The target is a gamma-butyrobetaine hydroxylase-like N-terminal domain-containing protein from Planctomycetota, possibly just one domain of it.

Target sequence: MPTADPTDIFEASPSELGITWKDGHRSVYSLHHLRISCPCATCNDLRGKYGPLVINRDTIRLKGVEPTGRYALQLLWNDGHQTGIYAWEFLREICSCPECAKKGAAKS

The site lies mostly on strands, taking in T7 to E11, L17 and K63 to P67, with P6 and L62 in loops and W88 in a helix. It mixes acidic side chains, hydrophobic patches and exposed backbone. The binder is a nanobody, numbered sequentially along its chain.

Starting design: QVQLQESGGGLVQPGGSLRLSCAASGSSSSLLRVGWYRQPPGKQREWVATIKLFGTTEYADSVKGRFAISRDNAKNTVYLQMNDLKPEDTAVYYCNARSLGGNSWGQGTQVTVSS

Folding the sequences together gives this model.
């Protein structure tokens, strides 16, 4: 498992959040990707009942980020959703950069 | 809408020390970057130091080894410890905080280093 120790969080673009990791890897996530991947109980229930979340790609934005202890990042969304606690390991697993997407596709 | 208030400036002799504070209010979200900038008399504003969310620091070459930036997340405050001050450090010092989607600047605090 690649390291999941974050060293920085940055705004990669108005619609993308970036994280750098201790091993030197750099992840850039679309905000849409992060929002539809929300791991909270409510979003999990909705996915189980209705399938993939329907989130407007063009309008979803972060209002903020809040580290939770040393293990996770809480994301605060402009749609009012704020219950998502994204473990660093989870964020590393859902990295969609070309290198990680290639590895993830090979595993699936 | 983060609001920033600098404090701690003043008159000090060469070789002296000052600690500047930048208190942030008006936002519940963590600040990704907080930086100190300074504007010497008759010159453009220049970058001094930055501290990132997880505590990584960066410094302009002119202040390395003499200045230290730190943050206290519980107080929502960032500090600039300035040691071994020189006349060329004389400037108005500004705090800048970067959050998602925006920047905020303080109104500045004067530092004067003179014998």

All structures and binding effects here are computed, not measured, and may be mistaken. Each variant edits the baseline, the best design so far. The edited positions lie in the binder's CDR1 (29, 30, 32), CDR2 (52 to 54) and CDR3 (99 to 101).

What does S29I+L100W do? Binder S29 hydrogen-bonds to target E66 and the backbone of V65, while binder L100 rests on target L62 and G64. Computed binding goes down sharply, and no reliable pose emerges. Isoleucine lacks serine's hydroxyl and tryptophan needs much more room than leucine, so either could be responsible.

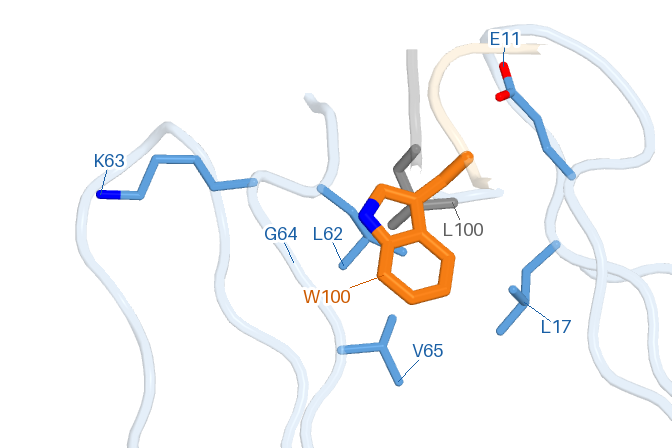
L100W beside target L62 and G64; in close-ups, the old side chain is gray, the new one orange and target residues blue. Dashes in these pictures mark polar contacts in a single prediction; a bond that most other predictions lack is treated as absent in the text.

How about S29D+K52S? Binder S29 has those same hydrogen bonds, and binder K52 forms a salt bridge with target D8. The variant comes out far behind in the prediction, with no dependable placement. Adding an acid and removing a base may both sit poorly opposite the target's acidic D8 and E66.

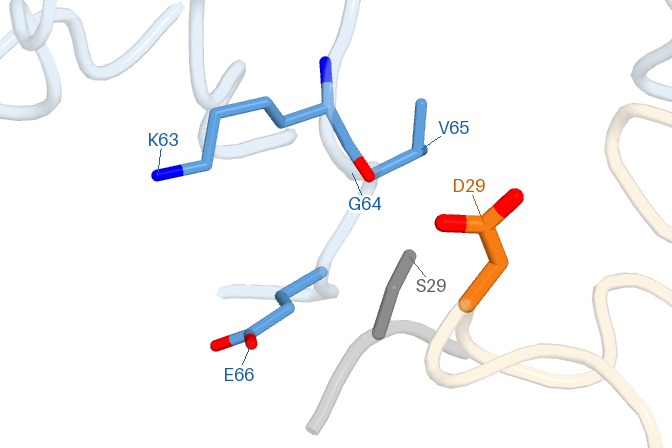
S29D with target K63 to E66.

And S30T+K52G? Binder S30 hydrogen-bonds to target E66 and pairs backbone to backbone with V65, while binder K52 holds target D8. The calculation strongly disfavors the pair and cannot settle on a pose. Glycine leaves no side chain for D8, and threonine's branch may disturb the backbone pairing.

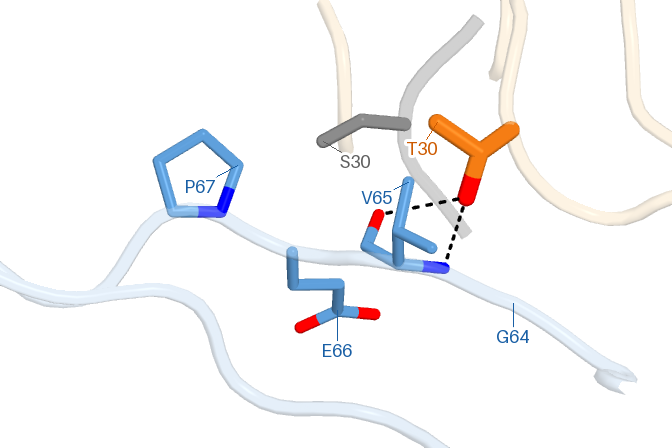
S30T with target G64 to P67.

What happens with S30R+L100I? The edits replace the binder serine bonded to target V65 and E66, and the leucine lying on target L62 and G64. This variant comes out ahead in the prediction and becomes the baseline. Binder R30 forms a salt bridge with target E66 and lies against P67, while binder I100 reaches target E11 and all of L62 to V65. The charge pair and broader packing plausibly outweigh the lost hydrogen bonds, including that from binder S29 to target V65, though neither edit can be credited alone.

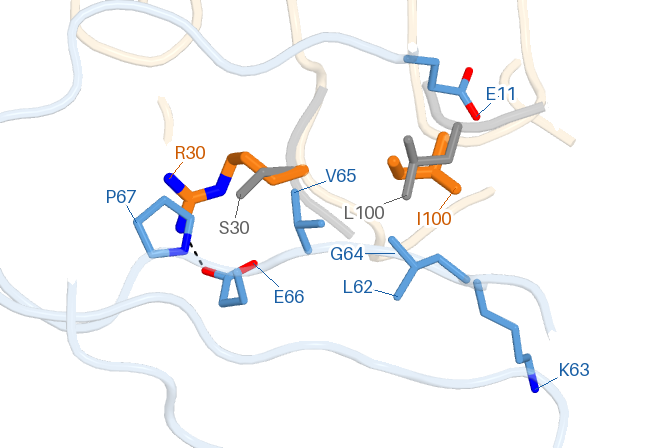
L100I and S30R with target E11 and L62 to P67.

Where does L53P+S99L lead? Binder L53 covers target I9 and P67, and binder S99 only grazes target E11. Computed binding falls a long way. P53 merely brushes target D8 and I9, and L99 finds no lasting partner. Binder L32 trades target I9 for V65, binder K52 loses its salt bridge, and binder I100 leaves target K63. Proline may reshape CDR2 as well as shortening its reach.

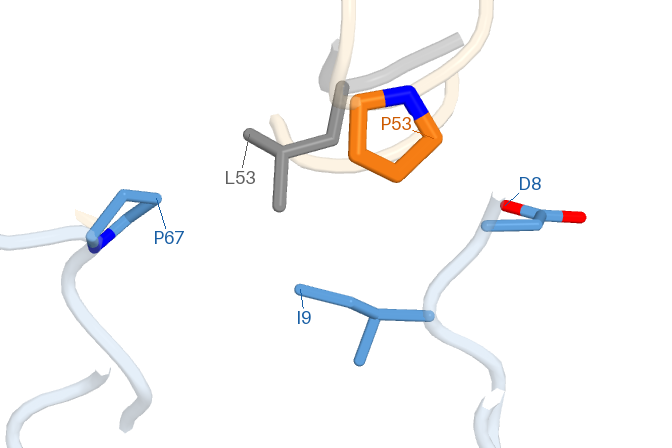
L53P with target D8, I9 and P67.

What of two aromatic rings, R30F+I100F? Binder R30 engages target E66 and P67, and binder I100 spans target E11 and L62 to V65. The calculation disfavors the variant. F30 still lies on E66 and P67 but cannot form a salt bridge. F100 keeps E11 and L62, exchanging K63 to V65 for target E16, L17 and L31, and binder L32 picks up target F10. The new packing apparently does not repay what is lost.

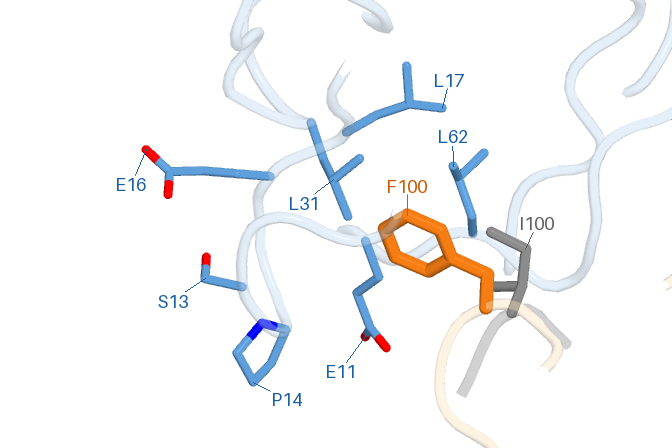
I100F with target E11, E16, L17, L31 and L62.

How does R30Q+L32R fare? Binder R30 pairs with target E66, and binder L32 leans on target I9. It lands far behind in the prediction, without a trustworthy pose. Positive charge moves from an acidic partner to a hydrophobic one, which probably suits neither place.

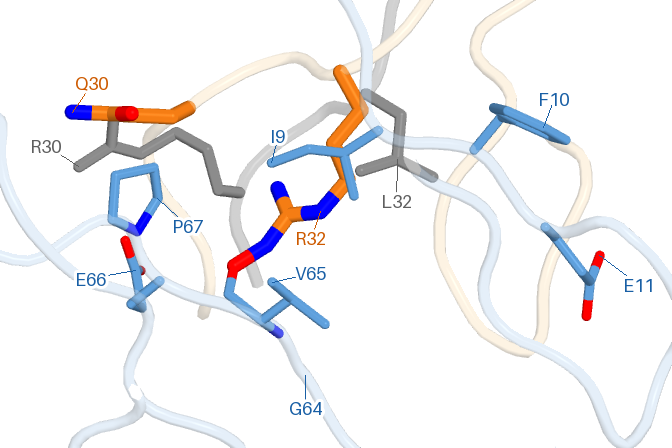
L32R and R30Q with target I9 to E11 and G64 to P67.

What follows from L32K+F54I? Binder L32 touches target I9, while binder F54 sits against target P6 to I9 and W88. Computed binding drops steeply, and the binder's position is left uncertain. Lysine brings charge to a nonpolar contact, and isoleucine, though hydrophobic, may not cover the surface that a flat ring does.

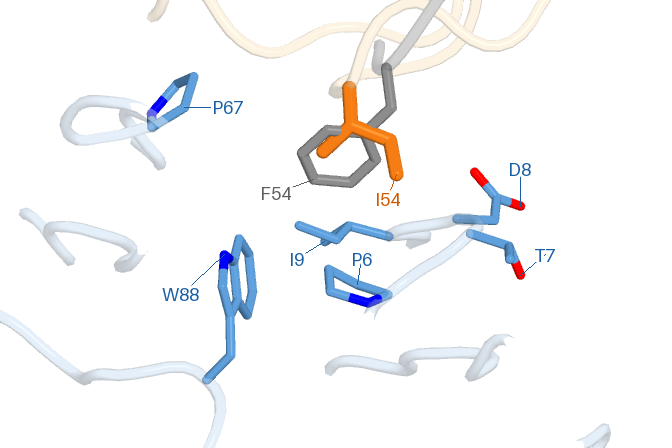
F54I with target P6 to I9, P67 and W88.

Now what about F54Y+G101D? Binder F54 occupies the patch by target W88, and the backbone of binder G101 hydrogen-bonds to target E11. The pair is disfavored by the calculation. The binder adopts a different pose, with Y54 against target E11, L17 and L62 and hydrogen-bonded to the backbone of E16, while D101 has no stable contact. The added hydroxyl may not fit the original patch, or the aspartate may be repelled by E11.

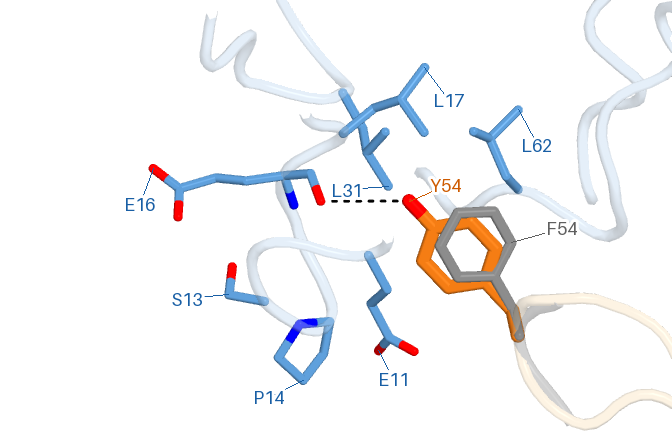
F54Y with target E11, E16, L17 and L62, the old binder laid onto the new pose.

What comes of F54N+S99R? Binder F54 lies across target P6 to I9 and W88, whereas binder S99 has only a glancing contact with target E11. Computed binding goes down heavily, with no convincing pose. Arginine could in principle pair with E11, but a small polar asparagine is probably a poor substitute for the ring.

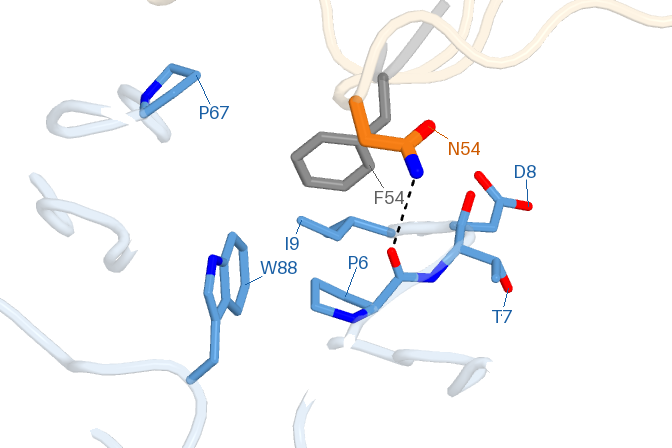
F54N with target P6 to I9, P67 and W88.

And R30N+L32K? These replace the binder's salt bridge to target E66 and its leucine contact with target I9. The prediction puts the variant far behind and gives it no firm placement. As with R30Q+L32R, a neutral amide faces the acid and a charge faces the hydrophobic spot, so the same mismatch may apply.

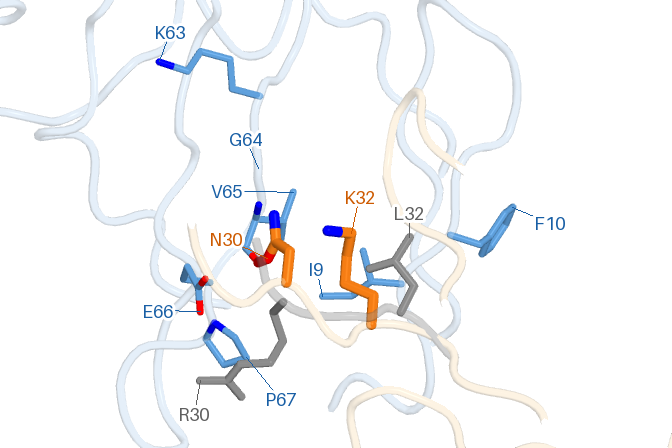
R30N and L32K with target I9, F10 and K63 to P67.

What does S29K+K52N bring? In this baseline, binder S29 rests on target G64 and binder K52 forms its salt bridge with target D8. Computed binding goes up, and both edits are carried forward. K29 only skims target K63, and binder L32 loses target I9, but N52 hydrogen-bonds to target D8 and the backbone of T7. A short amide may fit this strand more precisely than a flexible lysine, although the contribution of K29 is not separated.

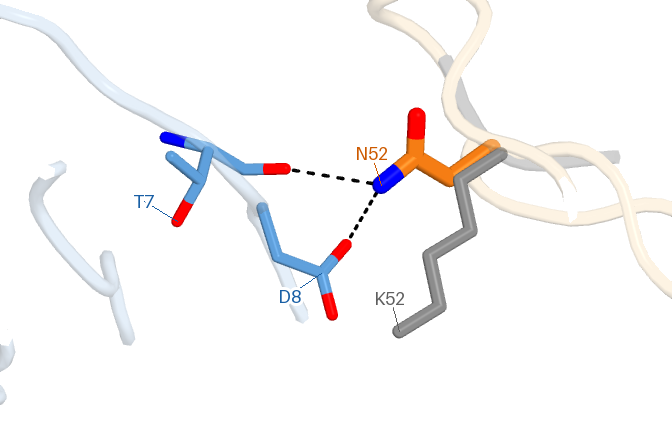
K52N with target T7 and D8.

How does L53H+S99Y compare? Binder L53 spans target I9 and P67, and binder S99 sits at the fringe of target E11. The variant comes out behind in the prediction. H53 keeps only P67, and Y99 is just as peripheral as serine. Binder K29 gains a hydrogen bond to the backbone of target K63, but binder I100 loses target E11. Thinner hydrophobic cover over I9 is a likely cost.

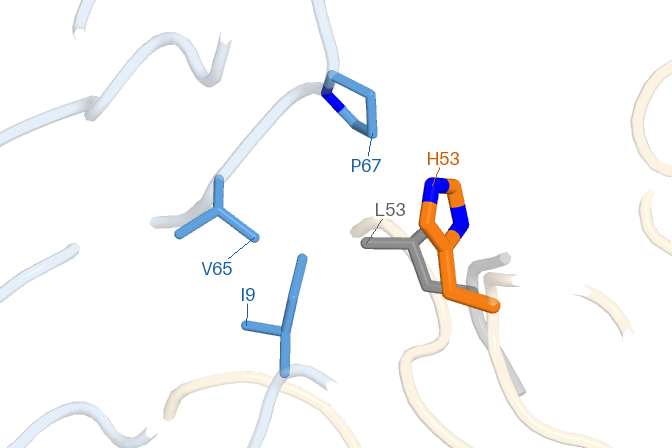
L53H with target I9, V65 and P67.

What about R30K+L53R? Binder R30 holds target E66 and P67, beside binder L53 on target I9 and P67. The calculation disfavors this by a wide margin. The pose shifts: R53 takes over the E66 salt bridge, touches P67 and V65, and hydrogen-bonds to the V65 backbone. K30 moves to target K63, and binder I100 loses target E11 and K63. Supplying the charge from another position seems to pull the remaining contacts out of place.

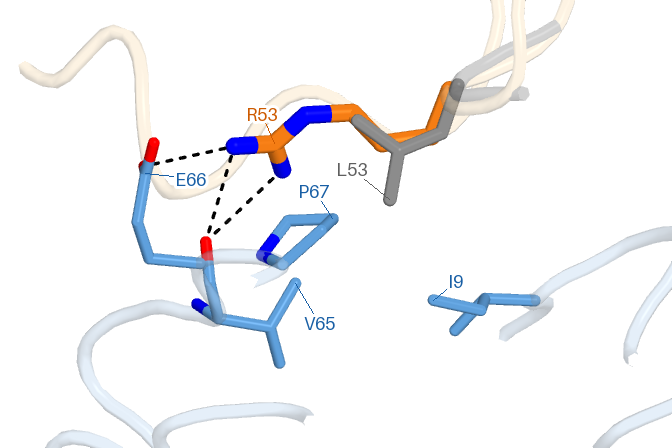
L53R with target I9 and V65 to P67.

What is the effect of F54K+I100G? Binder F54 covers target P6 to I9 and W88, and binder I100 covers target E11 and L62 to V65. Computed binding plunges, and no pose is credible. Both broad hydrophobic contacts are replaced at once, which probably leaves too little to seat the binder.

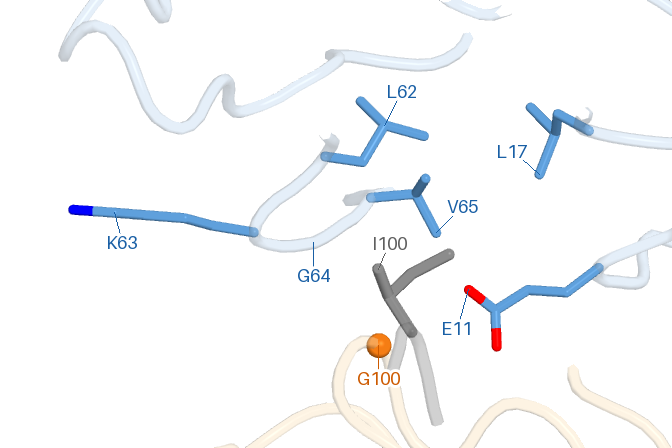
I100G with target E11, L17 and L62 to V65, the variant laid onto the earlier design's pose.

And S99H+G101Y? Binder S99 is barely within reach of target E11, to which binder G101 makes a backbone hydrogen bond. This variant finishes far behind in the prediction, its placement unresolved. Two rings may crowd the loop around binder I100, or the loop may need glycine's flexibility.

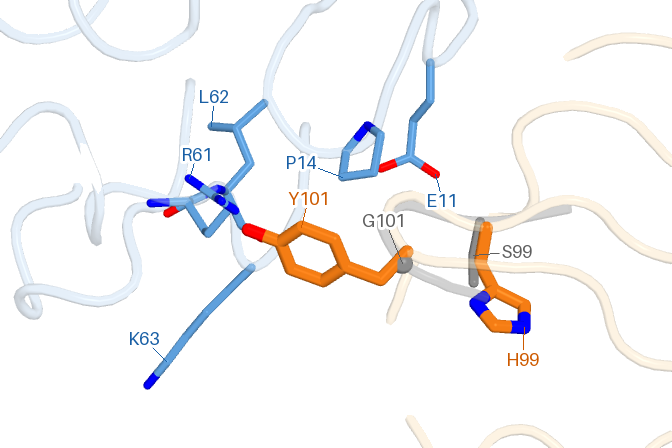
G101Y and S99H with target E11, P14 and R61 to K63, the variant laid onto the earlier design's pose.

What if N52K+I100L restores two starting residues? Binder N52 bonds to target T7 and D8, and binder I100 lies along target E11 and L62 to V65. Computed binding goes down substantially. K52 regains the D8 salt bridge without the T7 bond, L100 shrinks back to L62 and G64, and binder L32 picks up target F10. This supports N52 and I100 as a pair, without showing which matters more.

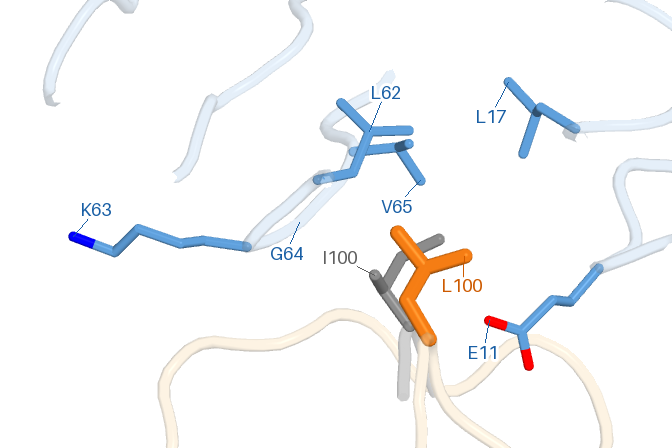
I100L with target E11, L17 and L62 to V65.

The best design overall carries S29K+S30R+K52N+L100I. It comes out far ahead of the start in the prediction, with moderate confidence in its modelled interface.

Final design: QVQLQESGGGLVQPGGSLRLSCAASGSSKRLLRVGWYRQPPGKQREWVATINLFGTTEYADSVKGRFAISRDNAKNTVYLQMNDLKPEDTAVYYCNARSIGGNSWGQGTQVTVSS

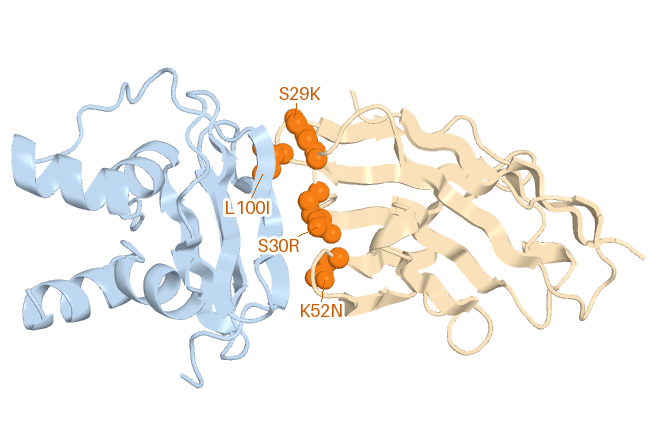
The whole final complex, target pale blue and binder pale orange, with side chains that differ from the start as orange spheres.

What, then, does this target want? The predictions favor three hydrophobic contacts from the binder: phenylalanine at 54 against target P6 to I9 and W88, leucine at 53 across target I9 and P67, and isoleucine at 100 along target L62 to V65. Around them, they favor arginine at 30 for target E66 and asparagine at 52 for target T7 and D8. Binder R33, never edited, keeps a salt bridge with target D8, and glycine at 101 offers its backbone to target E11. Binder positions 29 and 99 make little direct contact in the final design.

Because every variant pairs two edits, the cautions are tentative. The predictions argue against replacing binder F54, L53, R30 or G101, putting a positive charge at 32, and using an aromatic ring or glycine at 100. Even close substitutes appear in disfavored variants, so shape and reach seem to count as much as chemical class.